Mutations in a minibinder against a Sphingomonas cupin protein

The target was the Cupin 2 conserved barrel domain-containing protein from an unclassified Sphingomonas.

Target sequence: MTANETRPMAKMTFFRASSNADPGDDMMTIVGMEELDDAQRALLANDAKGAGVVQCLFRDPDPQGFSMVRAWAKSGFMLPRHSHSADCLYYVLAGEMHMGSVVLRAGDGVYVPRDNVYTFTAGPEGMEMLEFRNAASFDMRLRDNDAAHWGRIMESAERHRARWPDELPPSLRG

Starting minibinder sequence: TRRERIVAELTPSQRKAFERMGRKFMAKVEAAGDTSSPEELEERFLFRAQIWLGLMGSASEFNKR

All structures and binding effects described here were inferred by computation, and none was measured.

The first step was F62H, and benchmarked against the starting design, the variant ranked lower for predicted binding. F62, in the binder's fourth helix, had rested against target strand residues V53, Q55, R70, A71 and W72. With histidine, the complex could not be modelled reliably. The smaller, more polar ring was probably a poorer match for this largely nonpolar patch.

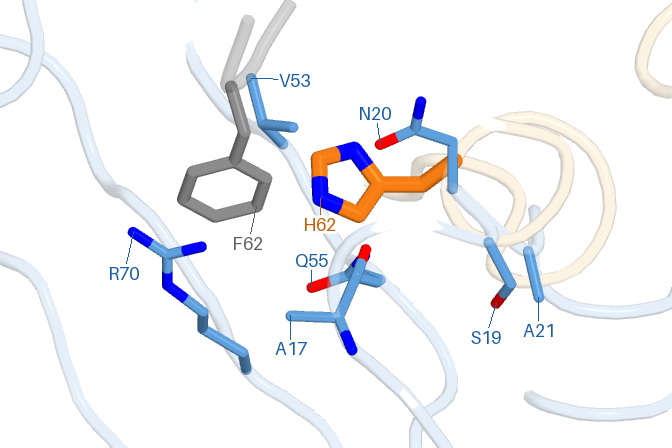
F62H is shown near target V53, Q55 and R70, with the variant laid onto the earlier design's pose, the old side chain gray, the new one orange and target residues blue. Throughout, dashed lines are the polar contacts of just the one model drawn; the text counts only contacts that most of the models share.

In the A32R variant, predicted recognition of the target was improved over the starting design. Neither alanine nor arginine at this position in the second helix kept a steady contact with the target. Elsewhere, target I30 exchanged binder I51 for W52 as a partner, and binder L55 lost touch with target A48. These shifts did not clearly explain the gain. A32R was carried forward.

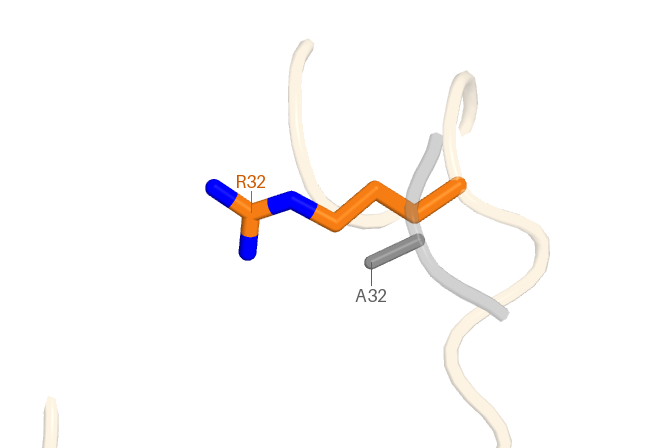
A32R is shown with no target residue close enough to draw.

E61R was a probable severe impairment relative to the best design so far. E61, in the fourth helix, had lain against target V53 and formed a salt bridge with target K74. The arginine variant had no dependable binding geometry. Reversing the charge would have replaced attraction to the lysine with repulsion, a likely cause of the loss.

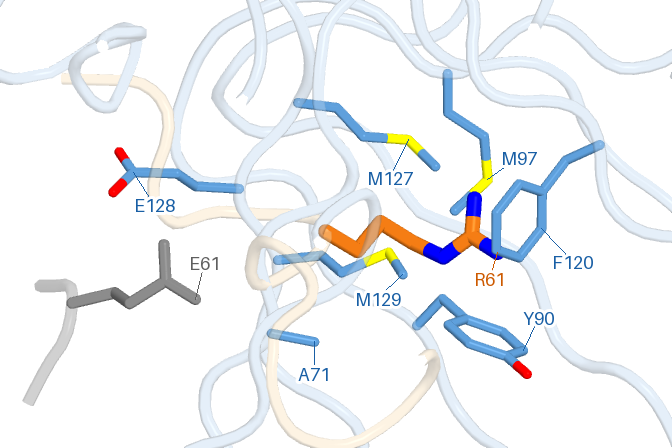
E61R is shown near target A71, Y90 and E128, with the variant laid onto the earlier design's pose.

Set against the best design so far, R48I ranked far lower for predicted binding. From the third helix, R48 had touched target M33 and paired with the charge of target E34. The variant's position on the target was uncertain. Isoleucine could offer nonpolar surface to the methionine but no charge to the glutamate, suggesting that this site needed arginine's reach and positive tip.

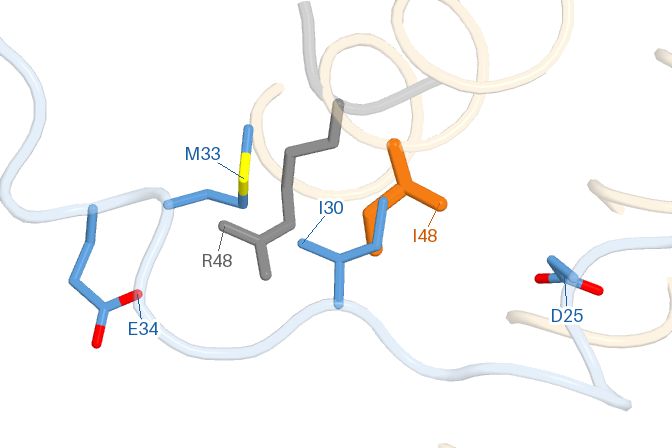
R48I is shown with target I30, M33 and E34.

With A17G, modelled recognition was much poorer than in the best design so far. The methyl group of A17, in the binder's second helix, had sat against D25 in a target loop. No reliable complex emerged with glycine. Besides removing that small contact, glycine may have loosened the helix that presented binder R20 and K24 to the same aspartate.

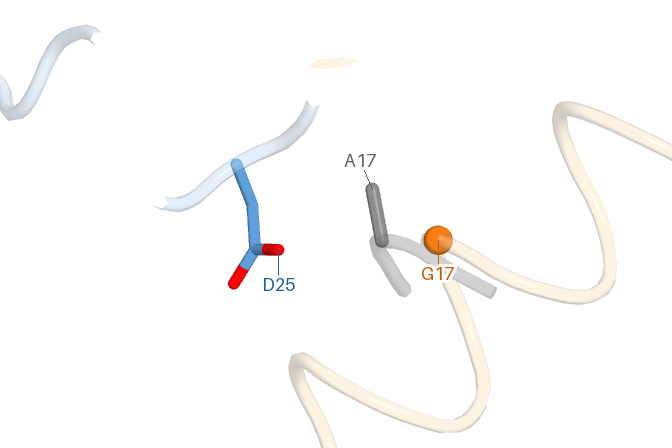
A17G is shown with target D25.

For Q50Y, the prediction was a large impairment. Q50, in the third helix, had leaned on A45 in a target helix, and the tyrosine variant could not be placed with confidence. A broad, rigid ring may have been hard to accommodate where a flexible glutamine had fitted between the helices.

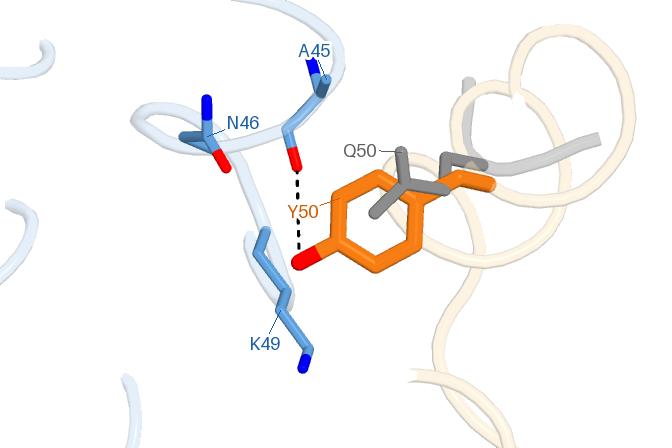
Q50Y is shown with target A45, N46 and K49.

The G57L variant fell far below the best design so far in predicted binding. G57, in the loop after the binder's third helix, had only grazed target D22 and G52. Leucine left the binding mode unresolved. Glycine needs little room and permits backbone angles that other residues resist, so its value here probably lay in letting the chain turn close to the target.

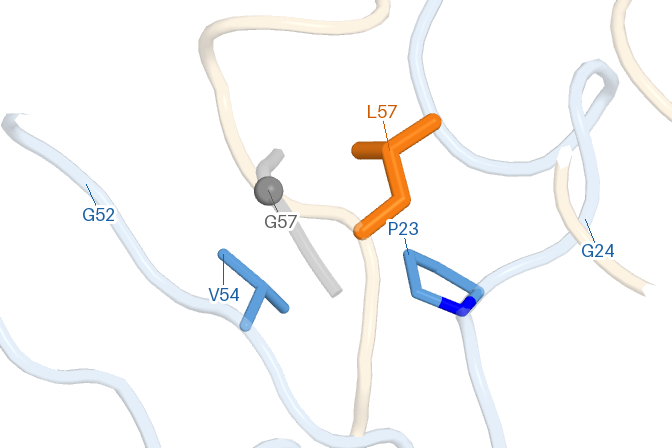
G57L is shown near target P23, G24, G52 and V54, with the variant laid onto the earlier design's pose.

Recognition by the R20K variant was computed to be much weaker than by the best design so far. R20, in the binder's second helix, had lain against target D25 and formed a salt bridge with it. Lysine preserved the charge, yet gave no trustworthy complex. The site seemed to depend on arginine's longer reach or its flat guanidinium group, which can share two hydrogen bonds with a carboxylate.

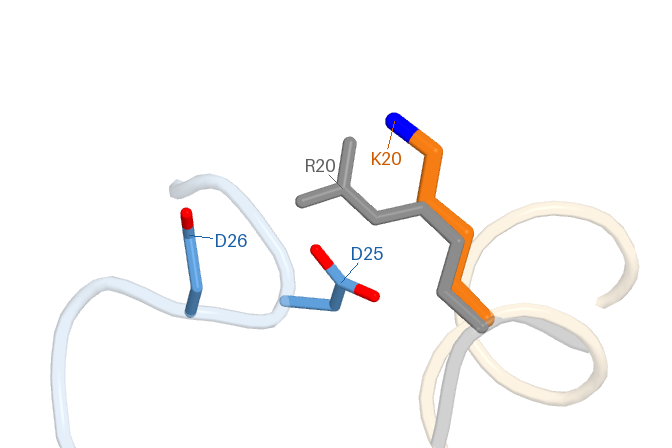
R20K is shown with target D25 and D26.

E61D came out as a probable impairment. Aspartate kept the contact with target V53 but lost the salt bridge to target K74, and a new contact between binder A59 and target D22 did not compensate. Being one methylene shorter, it presumably could not reach the lysine. Together with E61R, this suggested that both charge and length mattered, with the wrong charge costing more.

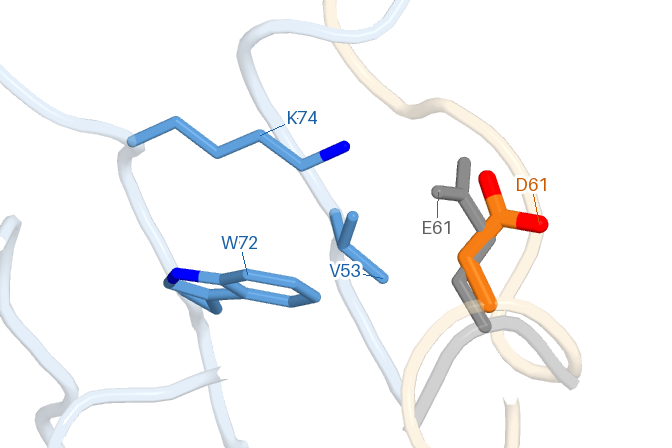
E61D is shown with target V53, W72 and K74.

Compared with the best design so far, G54S ranked higher for predicted binding. G54, in the third helix, had brushed target G50, A51 and G52. Serine made hydrogen bonds to the backbone of target L44 and A45, along with a backbone-to-backbone bond to target G52. Its small hydroxyl group apparently suited a narrow space edged by backbone carbonyls. G54S was carried forward alongside A32R.

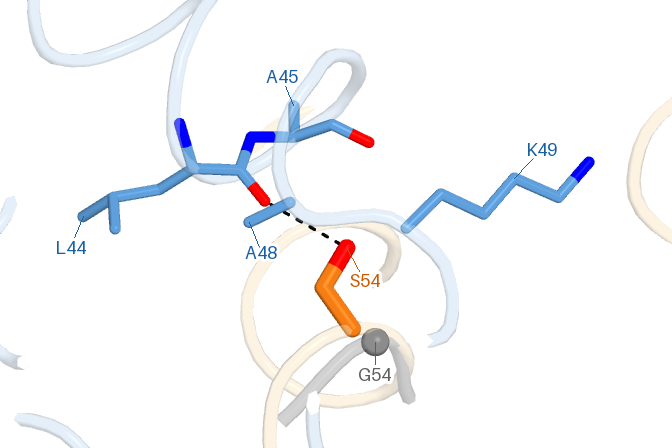
G54S is shown with target L44, A45, A48 and K49.

In the I51F variant, predicted recognition was far poorer than in the best design so far. I51, in the third helix, had nestled among target M33, L44 and A45. With phenylalanine, no convincing arrangement of the two proteins was found. Both side chains are hydrophobic, so the likely problem was shape, with the ring too large for a space that fitted a branched aliphatic group.

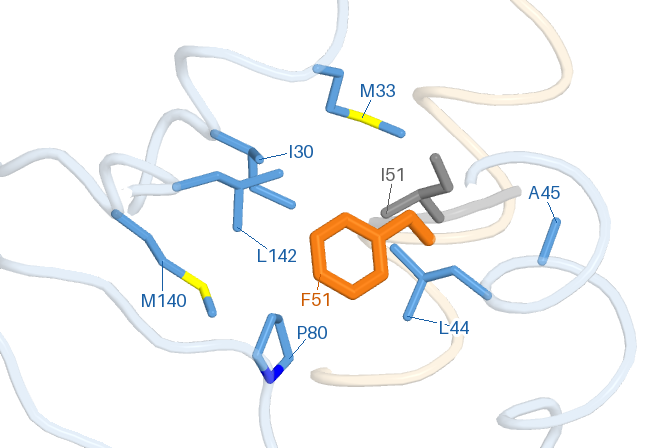
I51F is shown with target I30, M33, L44 and A45.

S58Q was a probable major setback. S58, in the loop before the binder's fourth helix, had formed a hydrogen bond with target D22, whereas glutamine only skimmed target D22 and V53. Binder S13 also stopped resting against D22, the backbone bond to target V54 passed from binder M56 to G57, and binder W52 gained contact with target P23. The longer side chain seemed to miss the aspartate and disturb the neighboring backbone.

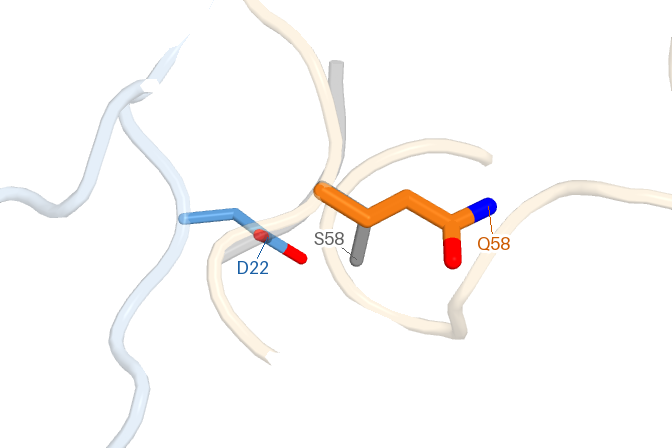
S58Q is shown with target D22.

Benchmarked against the best design so far, M56W ranked lower for predicted binding. At the end of the third helix, M56 had touched target P23, M28 and V54 and made a backbone hydrogen bond to V54. Tryptophan kept the M28 and V54 contacts and reached target I30 and M140, but gave up P23. The backbone bond again moved to binder G57, and binder S13 lost its packing against target D22. The added hydrophobic surface apparently did not repay the loss of methionine's flexible fit.

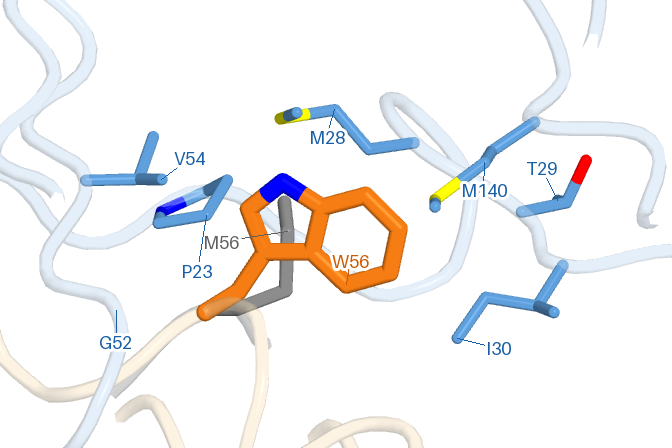
M56W is shown with target P23, M28, I30, V54 and M140.

With F47Q, modelled recognition was improved over the best design so far. F47, in the third helix, had lain against R41 and A45 of a target helix. Glutamine gave up the A45 contact but stayed against R41 and added a hydrogen bond to it. A polar amide probably suited this charged neighbor better than a ring that offered no conventional hydrogen bond. F47Q was carried forward with A32R and G54S.

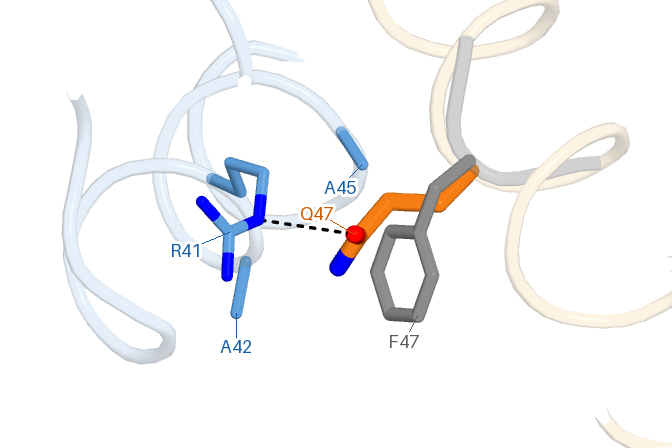
F47Q is shown with target R41, A42 and A45.

K28R was a probable wash. Neither the lysine nor the arginine at this position in the binder's second helix engaged the target consistently. Exchanging one positive side chain for another away from the interface plausibly left little to change, and the mutation was not kept.

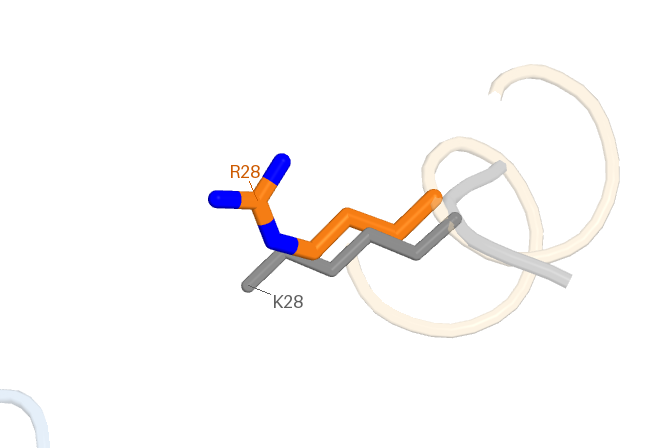
K28R is shown with no target residue close enough to draw.

The W52R variant ranked far below the best design so far for predicted binding. W52, in the third helix, had covered target G24, D25 and I30 and donated a hydrogen bond to the backbone of target M28. Arginine kept that bond and the D25 contact and added a bond to the G24 backbone, but lost the packing against G24 and I30. The backbone bond to target V54 shifted from binder M56 to G57 once more. The extra polar bond seemed a poor substitute for the broad indole ring.

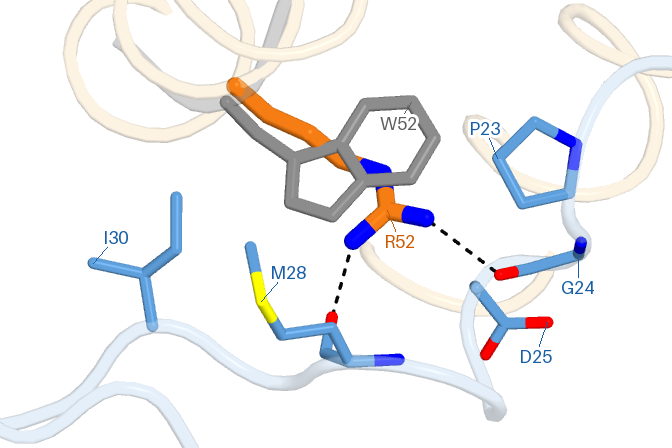
W52R is shown with target G24, D25, M28 and I30.

In the R5E variant, predicted recognition was about equal to that of the best design so far. Position 5, in the binder's first helix, had no lasting contact with the target in either form. This probably explained why even a charge reversal was tolerated. R5E was not retained.

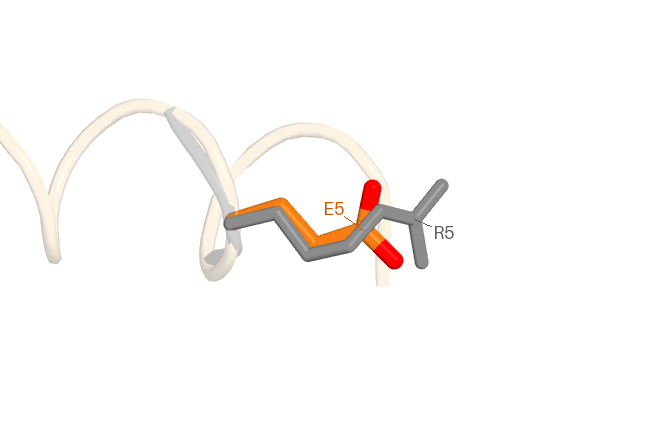
R5E is shown with no target residue close enough to draw.

F62E amounted to a probable severe impairment. By this step, binder F62 touched target E128 and P169 as well as V53, Q55, R70, A71 and W72. Glutamate held none of these contacts. Binder T11 and S13 also lost their hydrogen bonds to target D22, and binder Q50 left target A45, although binder M56 gained contact with target M27. As with histidine, a more polar residue seemed unable to replace the phenyl ring, and a negative charge near target E128 may have added to the cost.

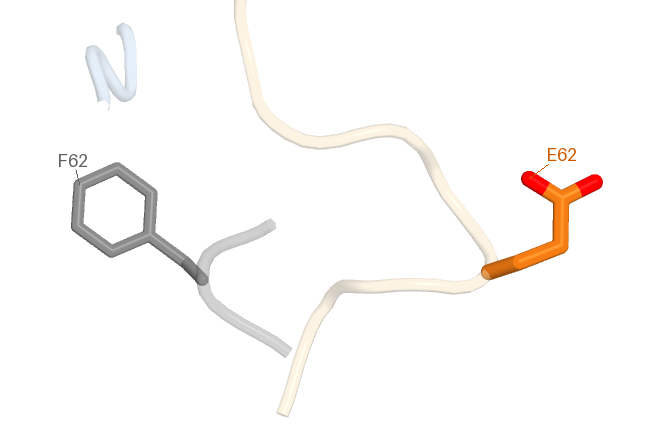
F62E is shown with the old binder laid onto the new pose and no target residue close enough to draw.

Relative to the best design so far, L55A ranked far lower for predicted binding. L55, in the third helix, had reached target F77 and M140, while alanine made only glancing contact with target M28, I30 and V54. Binder S54 lost its backbone bond to target G52, binder M56 its packing against target V54, and binder M21 its contact with target D25. Shortening the leucine probably left a hydrophobic hollow unfilled and loosened the surrounding fit.

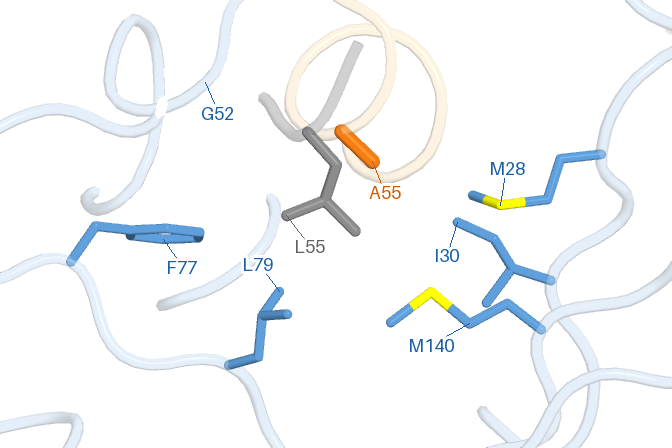
L55A is shown with target M28, I30, F77 and M140.

The best design overall was A32R + F47Q + G54S. It ranked far above the starting design for predicted binding, and its interface was modelled with confidence.

Final minibinder sequence: TRRERIVAELTPSQRKAFERMGRKFMAKVEARGDTSSPEELEERFLQRAQIWLSLMGSASEFNKR

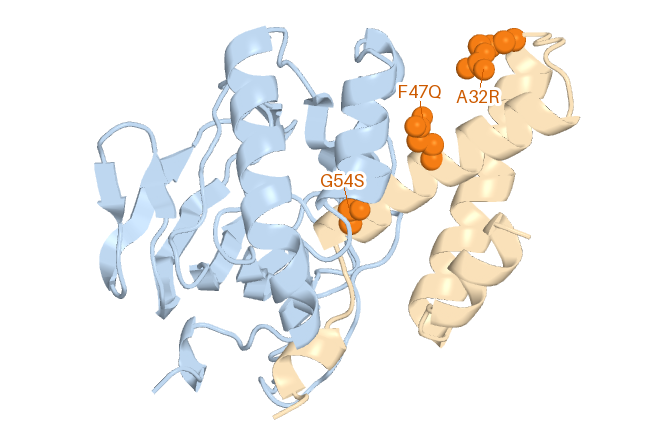
The whole final complex is shown with the target pale blue, the binder pale orange and the side chains that differ from the start as orange spheres.

The predictions favored a binder with closely fitted hydrophobic side chains: branched I51 against target M33, L44 and A45, L55 reaching target F77 and M140, and flexible M56 beside target P23, M28 and V54. They favored aromatic rings at binder W52, over the target's G24 and I30, and at binder F62, on the strands bearing target V53 and W72.

Around these, they favored charges of the right sign and reach, with binder R20 paired to target D25, binder R48 to target E34, and binder E61 to target K74. Tight spaces suited small residues, namely binder A17 beside target D25, G57 in the binder's turn, and binder S58 bonded to target D22. Two gains came with new hydrogen bonds, from binder S54 to the backbone around target L44 and from binder Q47 to target R41. Arginine was also preferred at binder position 32, for reasons the contacts did not reveal.

The changes to avoid, by these predictions, were added bulk at binder positions 50, 51, 56, 57 and 58, trimmed side chains at 17 and 55, polar replacements for the rings at 52 and 62, and altered salt-bridge partners at 20, 48 and 61, even where the charge was conserved.